The binder covers a largely acidic surface of a Halobacterial output domain-containing protein from Halobacteriales, where several strands and their neighboring loops present aspartates and glutamates among a few hydrophobic side chains. The binder is a 126-residue nanobody, and both chains are numbered sequentially, without an antibody numbering scheme.

Target sequence: MSMETYRMVITEDEAAEELLVDVYNIDDVIEATERVPYEEYALTSTTESSPDARETDATADVTILDVQVTRVEEAFEVRLLGDREELAVERIADADWGLTNTEA

Starting binder sequence: QVQLVESGGGLVQPGGSLRLSCAASGFKRRGYRLRVMGWFRQAPGQGLEAVAAINNSRGTTYYADSVKGRFTISRDNSKNTLYLQMNSLRAEDTAVYYCAAMRGINVLSLEFVPYWGQGTLVTVSS

A model of the two together, with the target as the first chain:
């Protein structure tokens, strides 16, 4: 095994009202993926425009990639893990992504 | 909503050429959410086969072994249009060809292909 660069891409799935997290290797193969349905967190999208994808790279010599998503106050923290260690983290703020609470 | 519309199919003799086009529309942010576009085909009575794919940002291309050297995938980002140039056509290329918007090159799993066109028929016959 050797050092390899991975790209974590976070987008909004237009059809499903969810965050979609895909982790690509250099050959465009998805090696890890996670979906974060807004409904599970009592959220909905209120904007007619989706934000641009959030992308971040990490270079590591690891065997197992994983994605961990944590709900924090008014944001998601999305972590790329390699062999259970944090390789990258992105904060997806509700305000930047047009997410609002569905509960009154 | 995302729409993919294919055109350019038809009847052609073996050894001939066709160019398929796929017009993409309805992406909220210029279709940015999907990394890969590609072509699939399904011959009568057969399963779905991945033919070619292209990375929307880098332009890297991928081909099935059965079409390498004969087919060329390309994209015009200014027109949001995908093309498949098919040369040296053979009878076994007869199929309905589908344009697809894809999450990644993991083409054997349909969960990675959320959007499909309606298909265009290509018939290669004497």
């Amino acid at each position: 095994m050797s050092m390899e660069t991975y790209r974590m891409v976070i987008t909004e799935d237009e059809a499903a009202e969810e965050l979609l997290v895909d982790v690509y290797n250099i050959d465009d193969v998805i090696e890890a993926t996670e979906r974060v349905p807004y409904e599970e967190y009592a959220l909905t999208s209120t904007t007619e425009s989706s934000p641009d994808a959030r992308e971040t790279d990490a270079t590591a010599d690891v065997t197992i990639l994983d994605v961990q998503v944590t709900r924090v106050e008014e944001a998601f923290e999305v972590r790329l893990l390699g062999d259970r260690e944090e390789l990258a983290v992105e904060r997806i703020a509700d305000a930047d992504w047009g997410l609002t609470n569905t509960e009154a | 909503q995302v729409q993919l519309v294919e055109s350019g199919g038809g009847l052609v003799q073996p050894g001939g050429s066709l160019r398929l086009s796929c017009a993409a529309s309805g992406f909220k942010r210029r279709g940015y959410r999907l990394r890969v576009m590609g072509w699939f085909r399904q011959a009568p009575g057969q399963g779905l086969e991945a033919v070619a794919a292209i990375n929307n940002s880098r332009g890297t291309t991928y081909y099935a072994d059965s079409v390498k050297g004969r087919f060329t995938i390309s994209r015009d980002n200014s027109k949001n249009t995908l093309y498949l140039q098919m040369n040296s056509l053979r009878a076994e290329d007869t199929a309905v060809y589908y344009c697809a918007a894809m999450r990644g090159i993991n083409v054997l799993s349909l969960e990675f292909v959320p959007y499909w066109g309606q298909g265009t028929l290509v018939t290669v016959s004497s």

Every structure and binding effect described here is computed, not measured. At the start, the binder's CDR1 loop meets target D13, E14, S49 and S50, CDR2 gathers around target D28, and CDR3 touches residues from target L20 to T33. Each mutant is made from the parent sequence, meaning the best design up to that point.

The mutant with R29->L, R103->F and Y115->K is predicted to perform far worse against the target than the parent sequence. In the parent, binder R29 hydrogen bonds to the backbone of target S49, binder R103 forms a salt bridge with target D22, and binder Y115 grazes target E14. Hydrophobic side chains cannot replace those arginine bonds, but the mutant has no reliable pose and the blame cannot be divided.

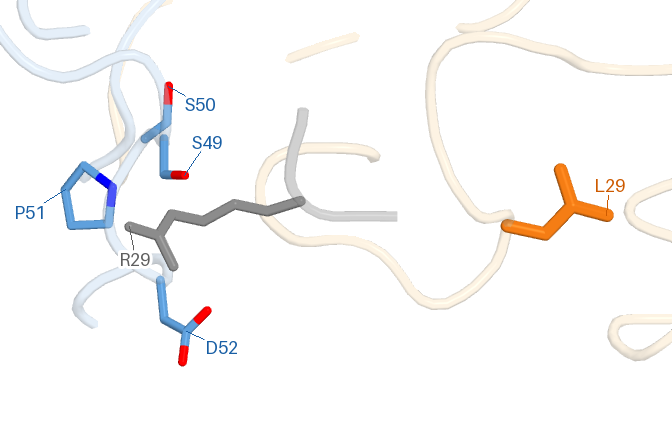
R29->L laid onto the parent's pose near target S49, S50, P51 and D52, with the old side chain gray, the new one orange and target residues blue. In every panel, a dashed line is a polar contact in that particular model; only those that persist from model to model count as bonds in the text.

What R29->K, G104->L and Y115->H do to predicted binding is reduce it sharply. Lysine keeps the charge at binder position 29 but offers fewer hydrogen bonds. Binder G104, in CDR3, lies just against target Y24, D28 and I30, where leucine may not fit. With no dependable structure for the mutant, crowding remains a guess.

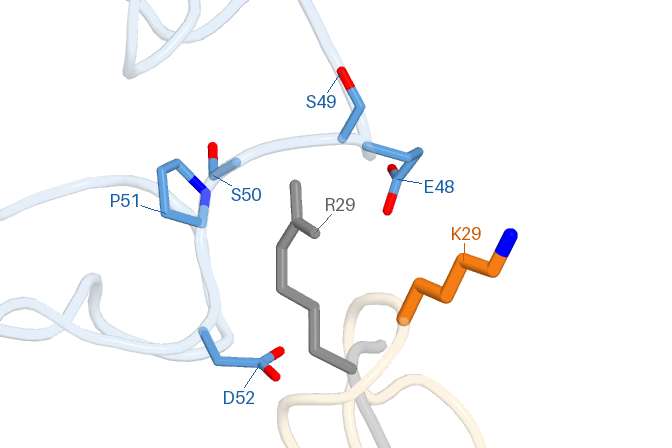
R29->K beside the target loop from E48 to D52.

Should the binder carry R103->S alone, its affinity is expected to fall steeply. This CDR3 arginine rests against target L20, pairs with D22 and hydrogen bonds to T33, while its backbone bonds to Y24. Serine is short and neutral, and the mutant cannot be placed with confidence. Arginine's reach and charge apparently outweigh any repulsion from nearby target R35.

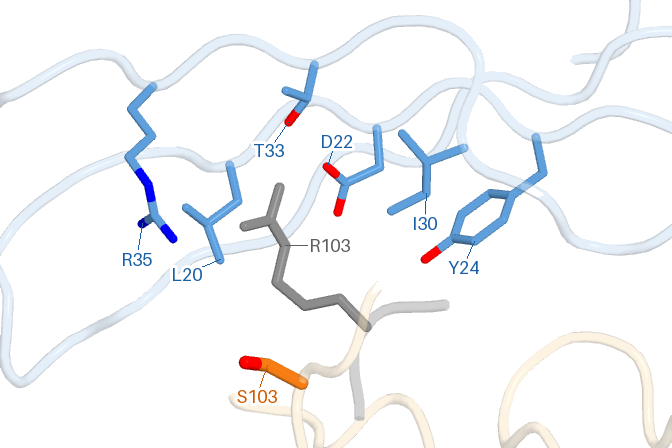
R103->S among target L20, D22, Y24, T33 and R35.

The I105->N mutant is modelled as associating with the target more readily than the parent sequence. Like isoleucine, asparagine at this CDR3 position lies against target D28 and V29 and makes a backbone-to-backbone hydrogen bond with D28. Its amide adds a bond to the backbone of target D27, which probably explains the gain, even though binder Y62 loses its hold on target D28. This mutant becomes the parent sequence.

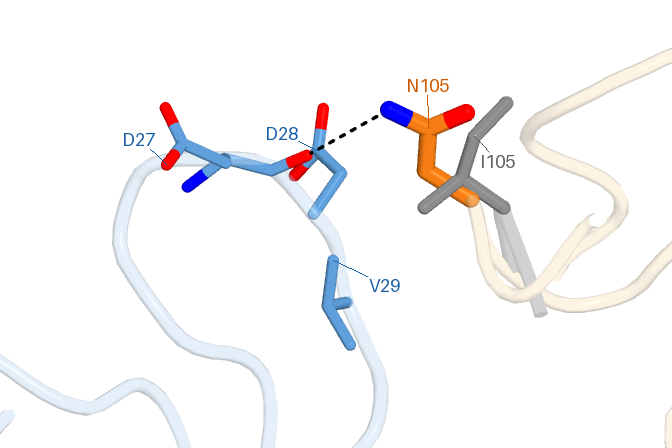
I105->N next to target D27, D28 and V29.

Against the target, the mutant with R29->Q and E111->N has a far worse computed performance than its parent. In this parent, binder R29 forms a salt bridge with target E12 and hydrogen bonds to T47 and S50, whereas binder E111 only brushes target T33. Neutral glutamine cannot keep the salt bridge, a plausible cost, but no trustworthy pose emerges to show it.

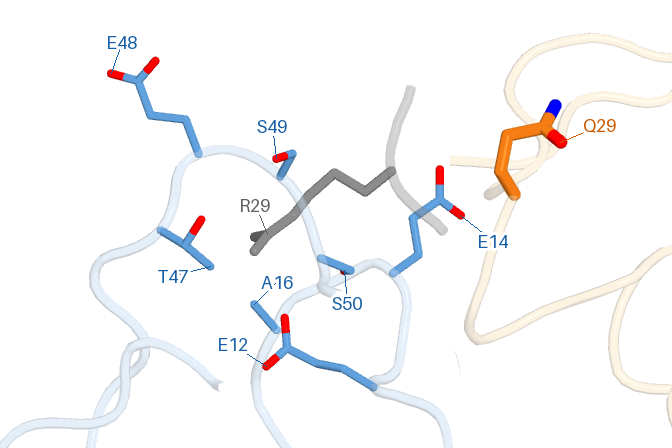
R29->Q overlaid on the parent's pose near target E12, E14, T47 and S50.

The predicted effect of G26->P, R30->Y and Y32->R, all in CDR1, is a large loss of binding. Beforehand, binder G26 skims target E14, binder R30 pairs with target D52, and binder Y32 leans on target D13. Proline restricts the backbone, and the other changes exchange charged and aromatic groups. Any of these could unsettle the loop, and the mutant's position is uncertain.

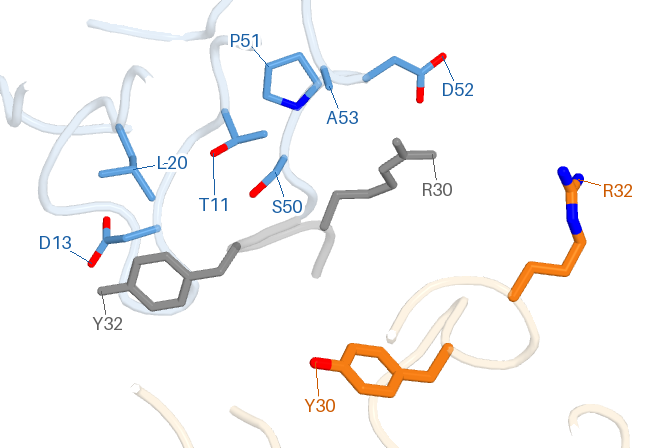
R30->Y and Y32->R overlaid on the parent's pose, with target T11, D13, S50 and D52.

If the binder takes on R29->P, R58->D and F112->Y, its predicted affinity falls. The pose shifts, and P29 keeps none of the arginine's contacts. In CDR2, D58 gives up a hydrogen bond to the backbone of target I26 and a salt bridge with target D28, which aspartate would tend to repel. In CDR3, Y112 still touches target I30 but leaves T33. All three losses may contribute.

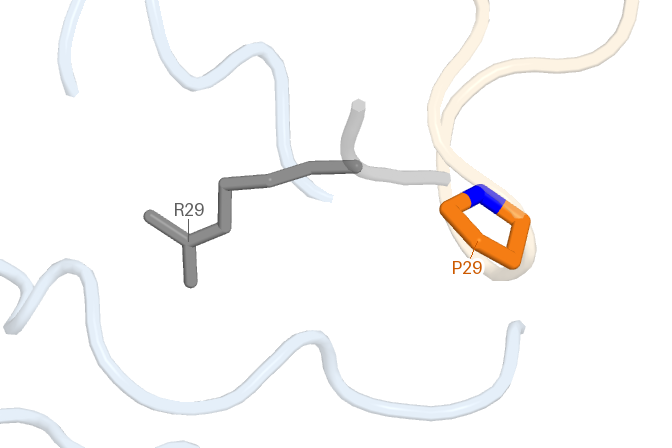
R29->P with the old binder laid onto the new pose, and no target residue close enough to draw.

With N55->S and N105->K, the binder is predicted to associate more readily than the parent sequence. The smaller S55 in CDR2 keeps a hydrogen bond to target D28 and now also nestles against it. K105 retains the bonds to the backbones of target D27 and D28 but no longer packs against D28 and V29. Elsewhere, binder R58 settles against target I26, and binder R29 loses its salt bridge with target E12. Neither change can be credited alone, and both are carried forward.

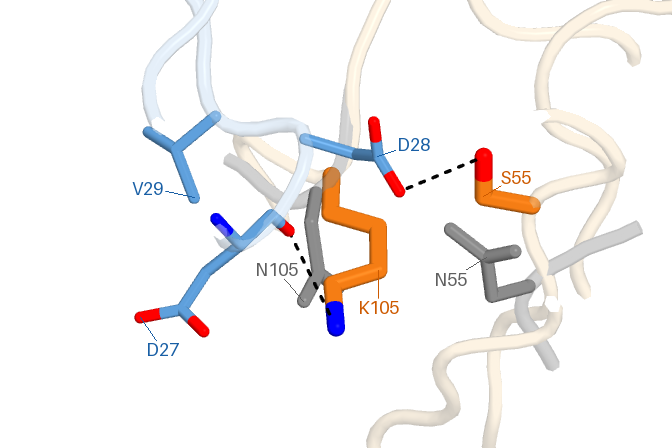
N105->K and N55->S around target D27, D28 and V29.

The mutant combining K28->R, R35->Y and K105->L performs better than the parent sequence in the prediction. Binder R35 in CDR1 touches target Y24 and pairs with E55, but sits near the positive target R7. Tyrosine instead hydrogen bonds to target E14, and may help by relieving that repulsion. Binder R28 bonds through its backbone to target E14, where lysine simply rested. L105 loses the bond to target D27 but keeps the backbone bond to D28 and packs against it.

The pose also shifts, bringing binder R29 against target E12 and D13 and restoring the E12 salt bridge. The benefit may lie in this whole rearrangement, and all three changes enter the parent sequence.

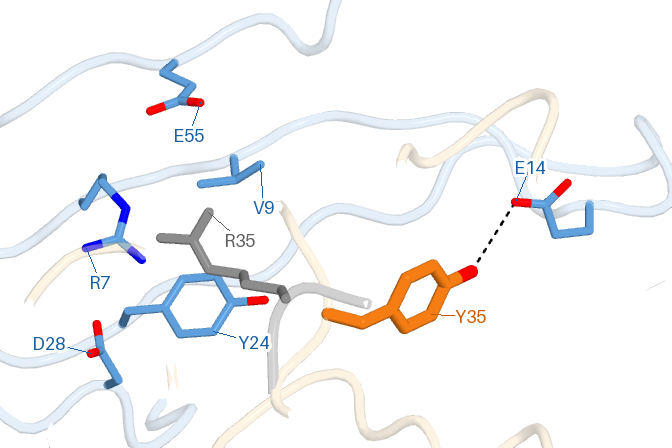
R35->Y on the binder, with target R7, E14, Y24, D28 and E55.

What T60->R, R103->I and N106->D do to modelled binding is weaken it greatly. In the parent, binder T60 hydrogen bonds to target D28, and binder N106 bonds to the backbone of target I30. Aspartate lacks asparagine's donor group and brings negative charge to an acidic surface. No convincing pose results, and given the earlier serine mutant, losing R103 could be enough to explain that.

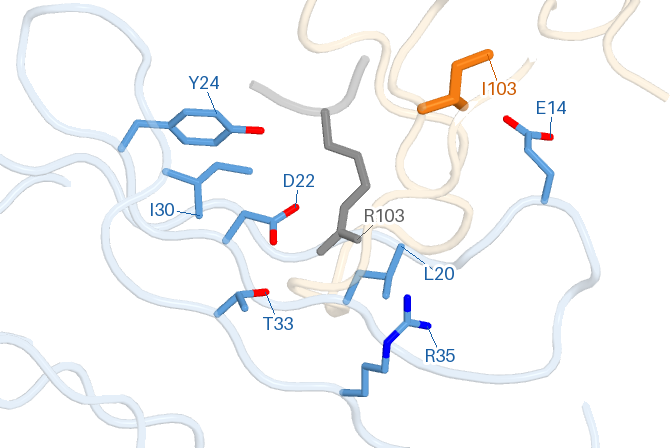
R103->I laid onto the parent's pose among target L20, D22, Y24 and T33.

Should the binder carry S55->H, T60->R and N106->V, its computed affinity drops a long way. Binder S55 and T60 both offer small hydroxyl groups to target D28, and bulkier residues may not fit around it. Valine cannot reproduce the side-chain bond from binder N106 to target I30. These are inferences from the parent, since the mutant finds no well-defined placement.

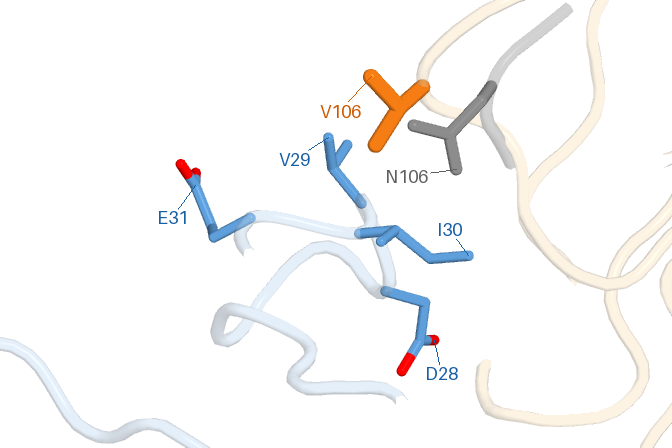
N106->V beside target D28, V29, I30 and E31.

The R30->S mutant is expected to associate less readily than the parent sequence. In the current pose, binder R30 forms a salt bridge with target D22, hydrogen bonds to T11 and Y24, and bonds through its backbone to E14. Serine makes no lasting contact, and neighboring binder R29 loses part of its grip on target E12 through E14. A new bond from binder S57 to target R7 evidently does not compensate, suggesting that position 30 needs length and charge.

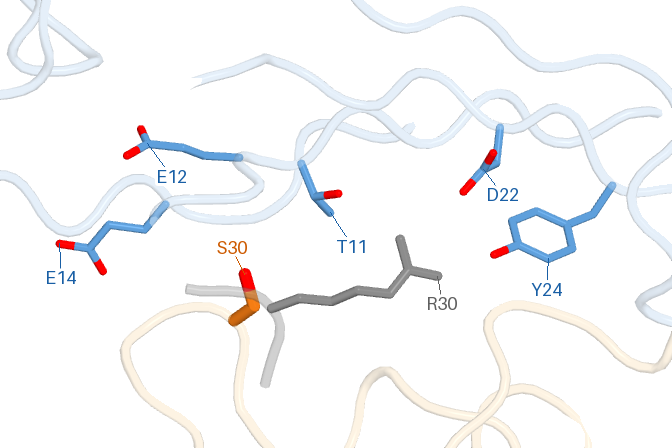
R30->S with target T11, E14, D22 and Y24.

Against the target, the mutant with R29->A and L34->A is predicted to do worse than its parent. Binder R29 spans two target segments, E12 to E14 and T47 to S50, while alanine only grazes S50. Binder L34 has just marginal contacts to lose, so the arginine is the likelier cause. Binder V2 and R28 also let go of target E14.

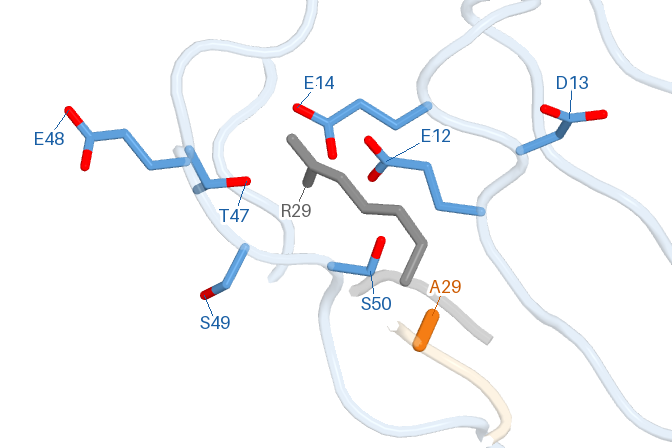
R29->A between target E12 to E14 and T47 to S50.

The computed effect of R28->G and L34->R is to reduce binding. Glycine loses the backbone bond to target E14, perhaps because it makes CDR1 more flexible, and R34 hardly reaches target T11 and A53. Binder R29 also loses its salt bridge with target E12, showing how changes in a loop can disturb an unchanged neighbor.

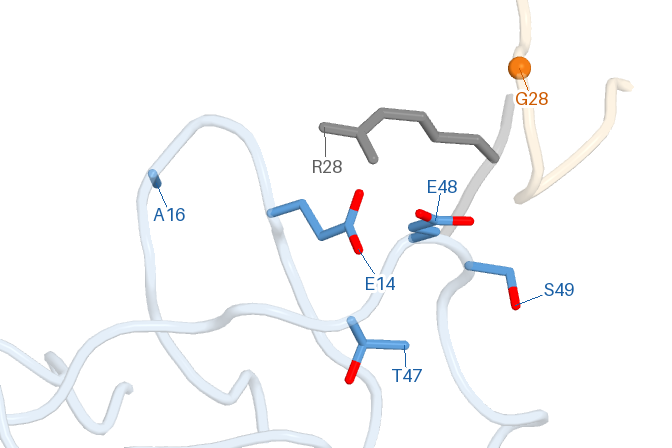
R28->G near target E14, A16, T47, E48 and S49.

If the binder carries only R29->G, its predicted affinity falls. The arginine's network gives way to faint contact with target S50 and P51, and binder R30 and Y35 both lose hydrogen bonds to target E14. This isolates the value of R29, which seems both to engage the target and to position the rest of CDR1.

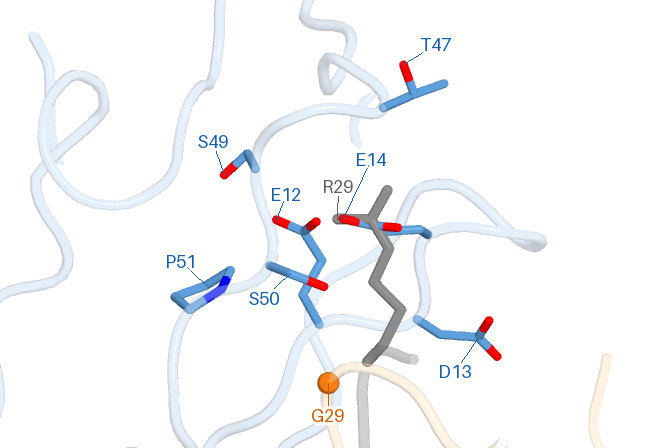
R29->G with target E12, D13, E14, S50 and P51.

With R33->K and F112->R, the binder is modelled as associating far less readily than the parent sequence. Neither residue at binder position 33 holds a consistent contact. Binder F112, however, lies against target I30 and T33, and arginine loses that packing. Putting a charge in place of this ring is the more probable cause, and a new contact between binder R103 and target I30 does not rescue it.

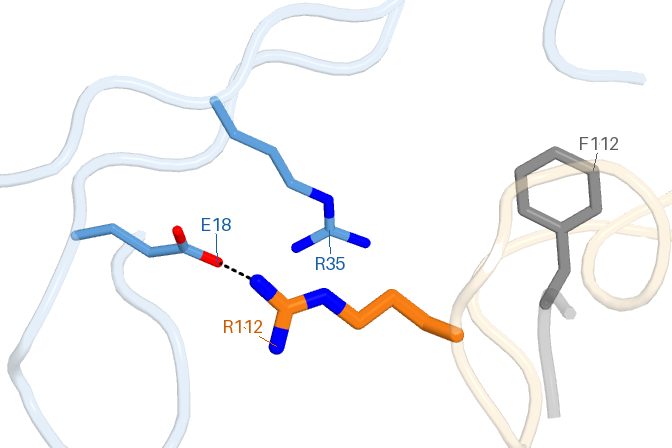
F112->R with the old binder laid onto the new pose, near target E18 and R35.

The mutant with Y35->N, S55->I and Y115->N is predicted to perform far worse than the parent sequence. Both binder tyrosines meet target E14, Y35 by a hydrogen bond and Y115 by packing, and asparagine may be too short for either role. Isoleucine removes the hydroxyl that binder S55 offers target D28. Without a credible pose, these explanations stay tentative.

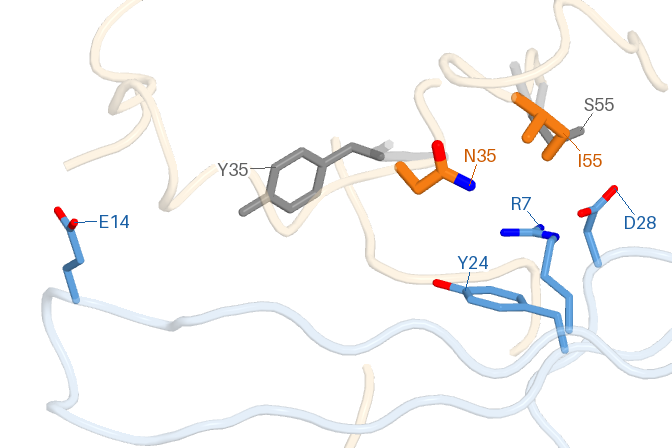
Y35->N and S55->I with target R7, E14, Y24 and D28.

The best design in the series carries K28->R, R35->Y, N55->S and I105->L relative to the start. It is predicted to bind far better than the starting binder, with moderate confidence in the modelled interface.

Final binder sequence: QVQLVESGGGLVQPGGSLRLSCAASGFRRRGYRLYVMGWFRQAPGQGLEAVAAISNSRGTTYYADSVKGRFTISRDNSKNTLYLQMNSLRAEDTAVYYCAAMRGLNVLSLEFVPYWGQGTLVTVSS

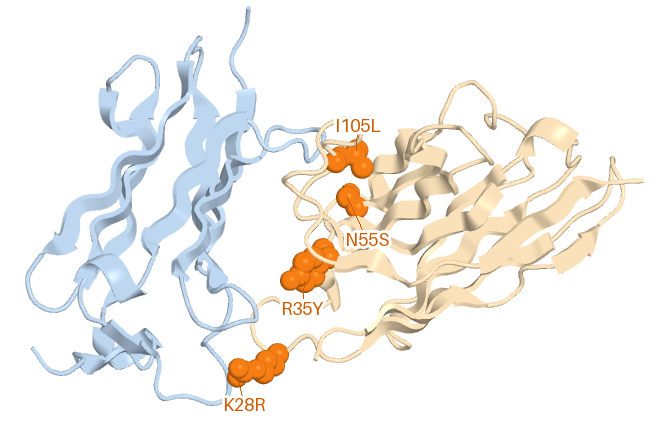
The whole final complex, with the target pale blue, the binder pale orange and side chains that differ from the start as orange spheres.

The predictions favor a binder that reaches this target's acidic groups with well-placed arginines. The firmest evidence, from single changes, supports binder R103 and R30 at target D22, and binder R29 between target E12 and the T47 to S50 loop. Positive charge is not favored everywhere, however: the best design has tyrosine at binder position 35, where arginine lay near target R7.

Evidence from combined changes points to small hydroxyl side chains at binder positions 55 and 60 around target D28, an amide at 106 for the backbone of target I30, phenylalanine at 112 against target I30 and T33, and tyrosines at 35 and 115 beside target E14. Binder position 105 accepts varied side chains while its backbone bond to target D28 persists. The predictions disfavor shortening or neutralizing the key arginines and, less certainly, crowding target D28, loosening CDR1 with glycine, or placing a charge at binder position 112.